# Reading a nanobody interface on a GH18 domain-containing protein

The starting design is a nanobody modelled against a GH18 domain-containing protein from Eubacteriales. All structures and outcomes here are computed predictions, untested by experiment.

Target sequence: MAEKLQNETILVNGYAYPSIAPETLDAWLPSLTFLSAFSYGFTEDGQIIDLQDENLRLPAREAGVQSLLVLTPLDRQGVFNNQLVKALLENIPAQEQLIENLLQIVRVKGFFGVDFDFEFVYAENRDAYTDLVRRARERLNAAGYLVTVALAPKTSADQPGLLYQGHDYGGMGQAANFALLMTYEWGYT

Starting design: EVQLVESGGGLVQAGGSLRLSCAASGSVSNIQAIGWYRQAPGKQRVVVASIIVNIVPYYSNSVKGRFTISRDNAKNTVYLQMNSLKPEDTAVYYCWLLKRSGVEYWGQGTQVTVSS

Numbering runs sequentially along each chain, without an antibody scheme. In the binder's CDR1 loop, Q32 hydrogen-bonds to the backbone of target F112 and G144 and rests against F112 and Y145, while binder A33 meets G144. In CDR2, I52 lies against target N141, G144 and L146, V53 against F112, V56 against the strand residues L146 and F178, and Y58 against the helix residues N141 and A142. Framework V47 also touches target A142. In CDR3, W96 meets target A143, L98 covers G144 and Y145, and R100 hydrogen-bonds to Q66.

## Trial 1: I to R at position 52, W to F at position 96

What do a charge in CDR2 and a smaller ring in CDR3 do?

Result: The variant is predicted to bind far worse, with no reliable placement on the target. Burying arginine where isoleucine sat may be costly, but the substitutions are not separated.

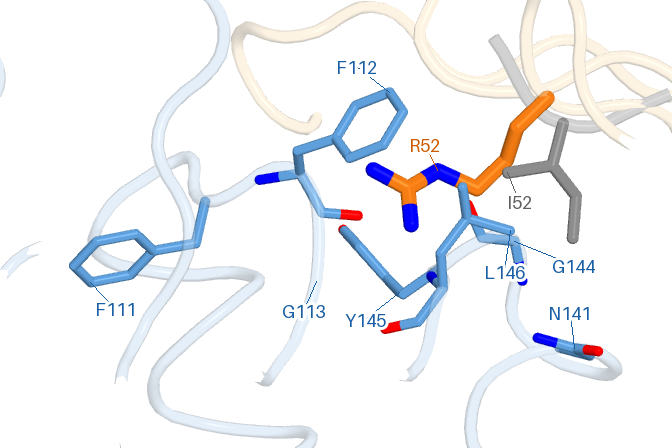
Positions 52 and 96's variant overlaid on the earlier pose, showing I to R at position 52 (old gray, new orange) near target N141, G144 and L146 (blue). Each close-up shows one of several predicted models, with close polar atoms joined by dashes; a bond that most other predictions lack is treated as absent in the text.

## Trial 2: I to L at position 52, Y to F at position 58

How do two conservative CDR2 substitutions fare?

Result: They are computed to be highly unfavorable, leaving the pose uncertain. Either the shifted branch or the missing hydroxyl might disturb the fit around target N141.

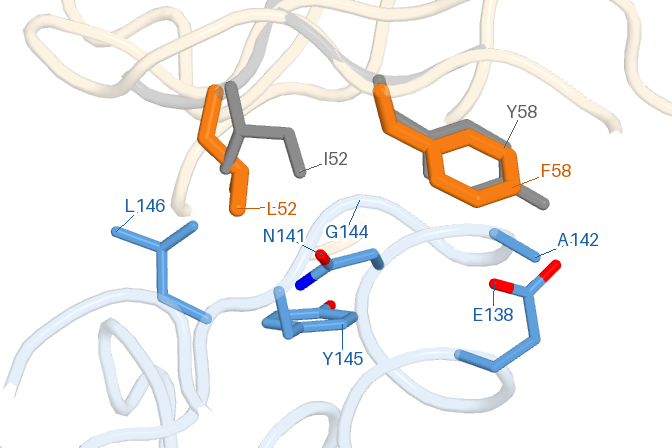
Binder L52 and F58 overlaid on the earlier pose, near target N141 and A142.

## Trial 3: I to L at position 55

Does side-chain branching matter at this CDR2 position?

Result: Predicted binding is worse. Isoleucine only grazes target F178, whereas leucine lies against L5 and F112. The added contact does not explain the decline.

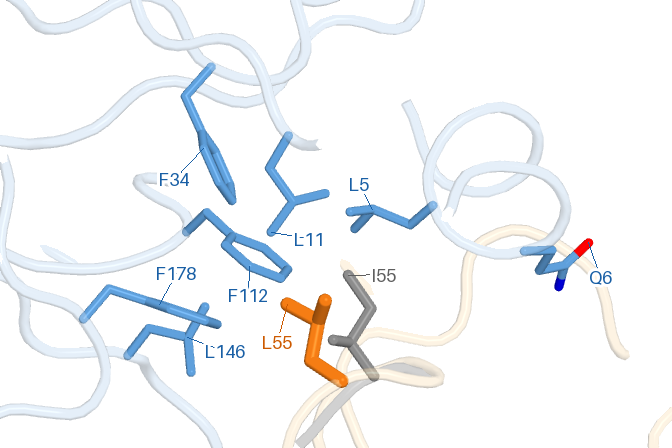
I to L at position 55, with target L5, F112 and F178.

## Trial 4: Y to S at position 58

What if this CDR2 residue keeps a hydroxyl without the ring?

Result: The design is predicted to bind much worse and has no dependable pose. Serine is probably too short to cover target N141 and A142.

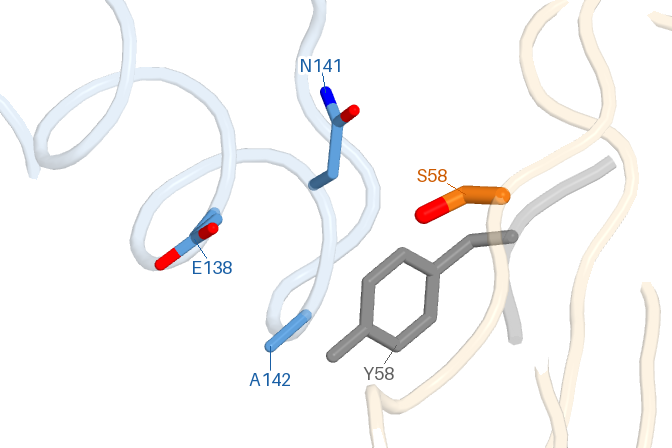
Y to S at position 58, with target E138, N141 and A142.

## Trial 5: N to D at position 54

What follows when a CDR2 amide becomes an acid?

Result: The substitution is computed to be favorable and is carried forward in the best design so far. Neither residue touches the target steadily, and binder W96 loses its packing against target A143, so the contacts leave the gain unexplained.

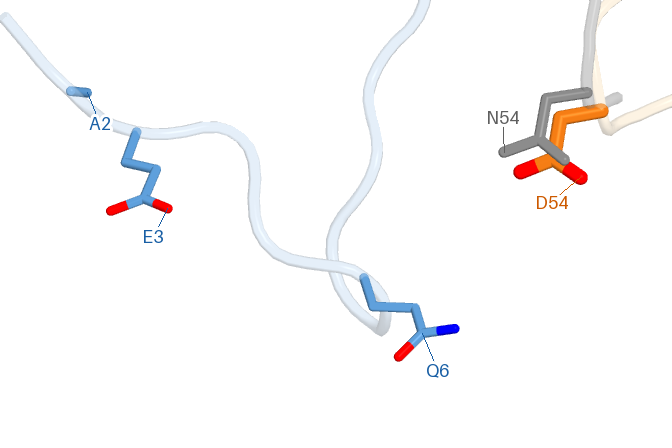
N to D at position 54, with target A2, E3 and Q6.

## Trial 6: V to G at position 53, I to L at position 55

What happens when both neighbors of binder D54 change?

Result: This variant is predicted to bind better and becomes the best design so far. Valine's packing against target F112 and L146 gives way to glycine's light touch on F112. Binder position 55 moves from target F178 to F34 and F112, and binder I52 trades L146 for F112.

Glycine may let the loop settle leucine against these aromatic rings. Leucine alone is unfavorable in the starting design, which suggests that context matters, but glycine is not tried alone.

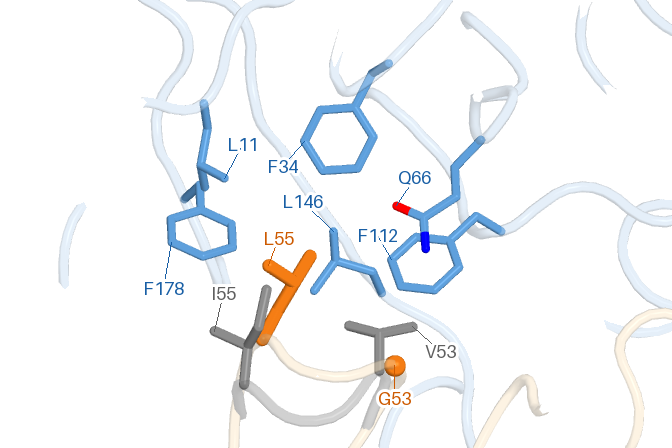
Substituted binder G53 and L55, with target F34, F112 and F178.

## Trial 7: G to D at position 53

How does an acid compare with the new glycine?

Result: It is computed to be unfavorable. Aspartate hydrogen-bonds to target Q66 and leans on F112, while binder I52 and L55 both lose F112. The polar contact may not repay that lost hydrophobic packing.

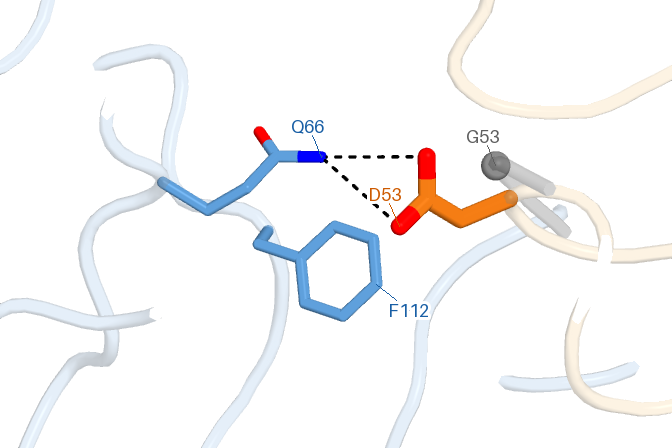
G to D at position 53, with target Q66 and F112.

## Trial 8: Q to M at position 32

What does a nonpolar side chain of similar length do in CDR1?

Result: Modelled binding is far worse, and no clear pose emerges. Methionine lacks the amide that bonds to the backbone of target F112 and G144, a likely cause.

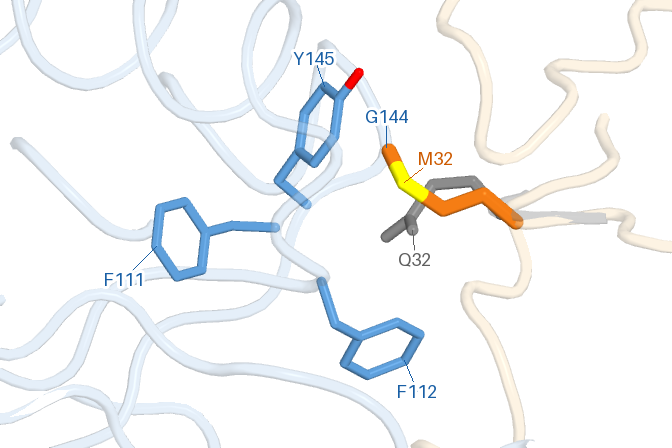
Q to M at position 32, overlaid on the earlier pose near target F112 and G144.

## Trial 9: Q to R at position 32

And a longer, charged hydrogen-bond donor?

Result: Arginine is predicted to bind worse. It still lies against target F112 and Y145, but its hydrogen bonds go to Q66 and the backbone of G110 and F111, and binder A33 leaves target G144. Glutamine's reach seems to suit this loop better.

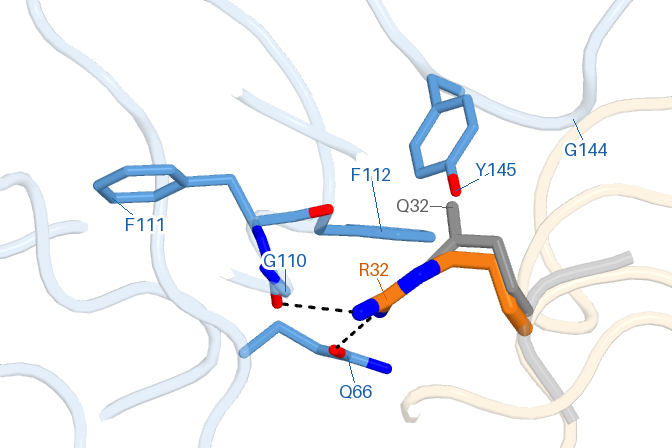
Q to R at position 32, with target Q66, G110 and F111.

## Trial 10: A to T at position 33, Y to D at position 58

How do more polar residues in CDR1 and CDR2 fare?

Result: The pair is computed to be strongly unfavorable. Threonine keeps alanine's contact with target G144 and adds a backbone hydrogen bond. Aspartate forms a salt bridge with target R137 and retains N141, but not A142. Losing the ring may outweigh these bonds, though threonine could share the blame.

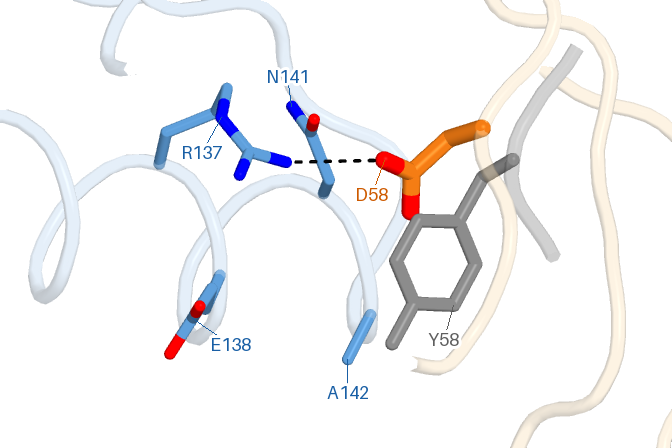
Y to D at position 58, with target R137, N141 and A142.

## Trial 11: L to R at position 98, R to S at position 100

What if CDR3's positive charge moves?

Result: Predicted binding is about the same, and neither substitution is kept. Binder R98 still lies on target Y145 and hydrogen-bonds to it and the A143 backbone, while S100 turns a faint contact with target Q66 into a hydrogen bond. Two things may offset this: R98 nears the positive target R107, and binder Q32 swaps its usual backbone partners for F111.

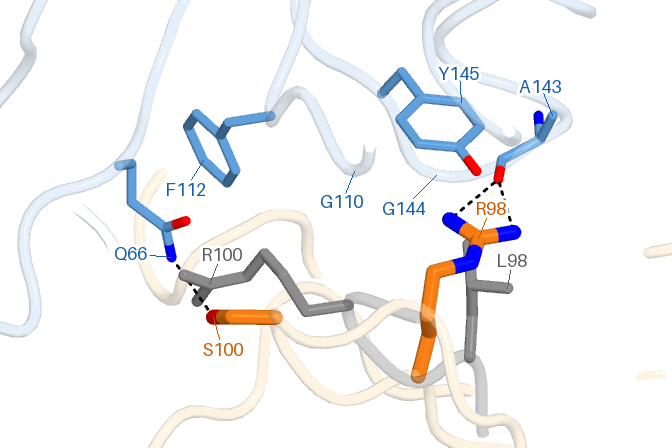
Substituted binder R98 and S100, with target Q66, A143 and Y145.

## Trial 12: W to R at position 96

How does a charge compare with this CDR3 ring?

Result: The substitution is computed to be roughly neutral, so tryptophan stays. Packing against target A143 becomes a hydrogen bond to its backbone, perhaps balanced by repulsion from target R107 and by binder Y58 losing A142.

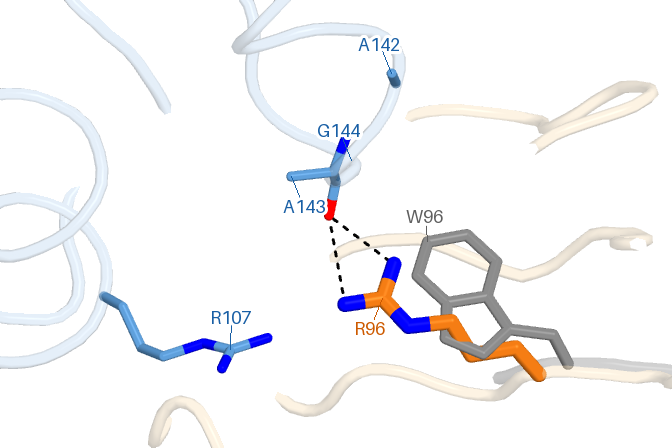
W to R at position 96, with target R107 and A143.

## Trial 13: S to G at position 50

What comes of removing a small CDR2 side chain?

Result: The design is predicted to bind far worse and cannot be placed reliably. Serine only brushes target N141, so contacts explain little; it may support the binder's own shape.

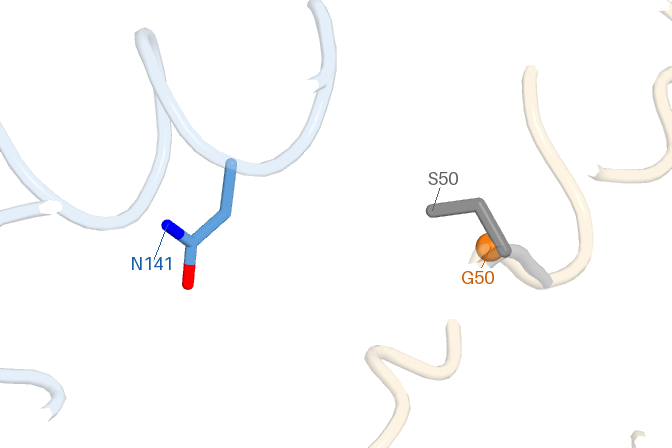
S to G at position 50, overlaid on the earlier pose near target N141.

## Trial 14: I to A at position 52

What if this CDR2 residue shrinks but stays nonpolar?

Result: Computed binding is much worse, with an unresolved pose. Isoleucine spans target F112, N141, G144 and Y145, and alanine probably leaves a gap there.

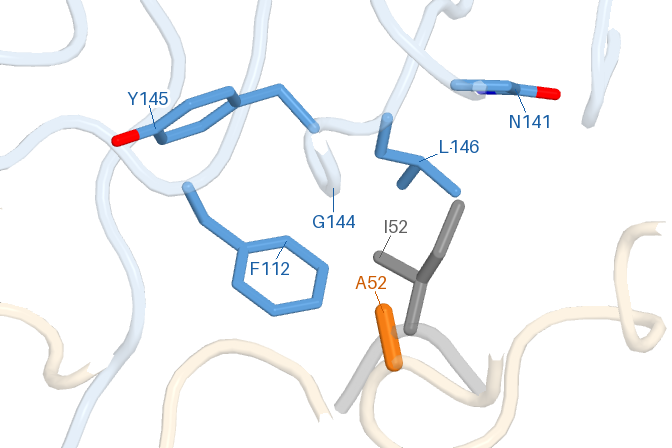
I to A at position 52, overlaid on the earlier pose near target F112 and Y145.

## Trial 15: S to N at position 101

Does an amide here in CDR3 make a difference?

Result: Predicted binding hardly moves, and serine is retained. Both residues merely skim target R107, consistent with a peripheral position.

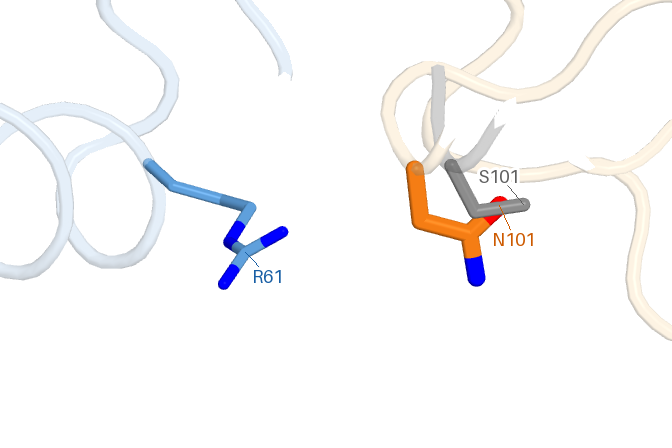
S to N at position 101, with target R61.

## Trial 16: Q to F at position 32, A to E at position 33

How does CDR1 respond to a ring beside an acid?

Result: Together they are computed to be very unfavorable, and no trustworthy pose is found. Phenylalanine cannot supply glutamine's hydrogen bonds, and glutamate may crowd target G144; either could be responsible.

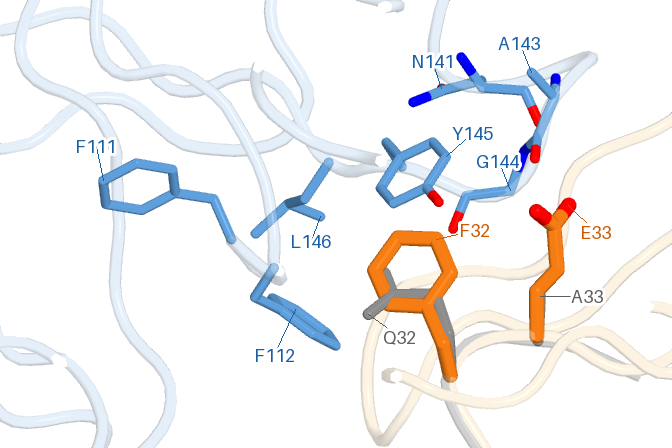
Binder F32 and E33 overlaid on the earlier pose, near target F112 and G144.

## Trial 17: Q to G at position 32, L to N at position 55

What about a more flexible CDR1 with a more polar CDR2?

Result: This variant is predicted to bind far worse, with its placement in doubt. It removes both the amide that bonds to the target backbone and the leucine against target F34 and F112, and both losses may contribute.

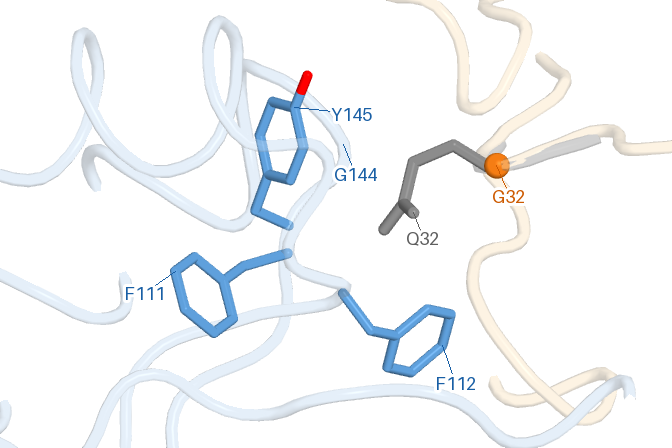
Q to G at position 32, overlaid on the earlier pose near target F112 and G144.

## Trial 18: S to E at position 101

What does a negative charge do in CDR3?

Result: Computed binding is essentially unchanged, and the substitution is not kept. A salt bridge with target R61 replaces the glancing contact with R107, perhaps too exposed to water to add much.

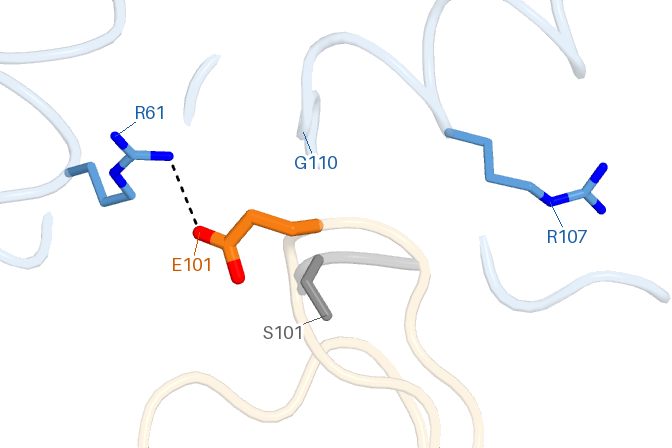
S to E at position 101, with target R61 and R107.

## What this target wants from a binder

The best design overall comes from trial 6 and is predicted to bind far better than the start. It carries V to G at position 53, N to D at position 54 and I to L at position 55.

Final design: EVQLVESGGGLVQAGGSLRLSCAASGSVSNIQAIGWYRQAPGKQRVVVASIIGDLVPYYSNSVKGRFTISRDNAKNTVYLQMNSLKPEDTAVYYCWLLKRSGVEYWGQGTQVTVSS

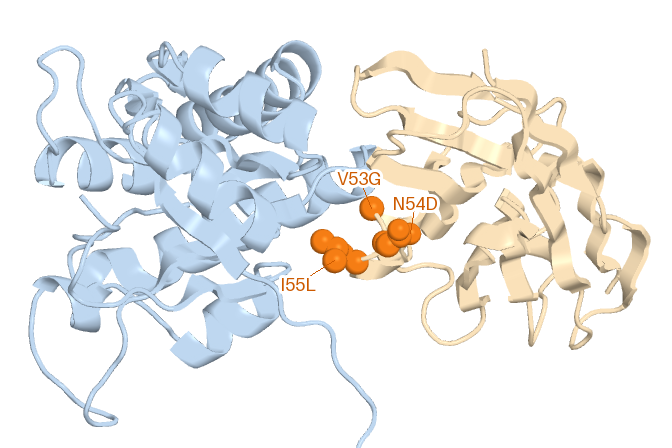
The final complex, with the target pale blue, the binder pale orange and changed side chains as orange spheres.

The predictions favor a close fit around target F112 and the stretch from N141 to L146. On the binder, that means glutamine at 32 for backbone hydrogen bonds, isoleucine at 52 for central packing and tyrosine at 58 against the helix, with serine kept at 50. They also favor G53, D54 and L55 together, with the leucine against target F34 and F112.

The CDR3 positions tried tolerate change without predicted gain. The models argue against shrinking binder I52 or Y58, replacing Q32, or giving up CDR2 packing for a new hydrogen bond or salt bridge.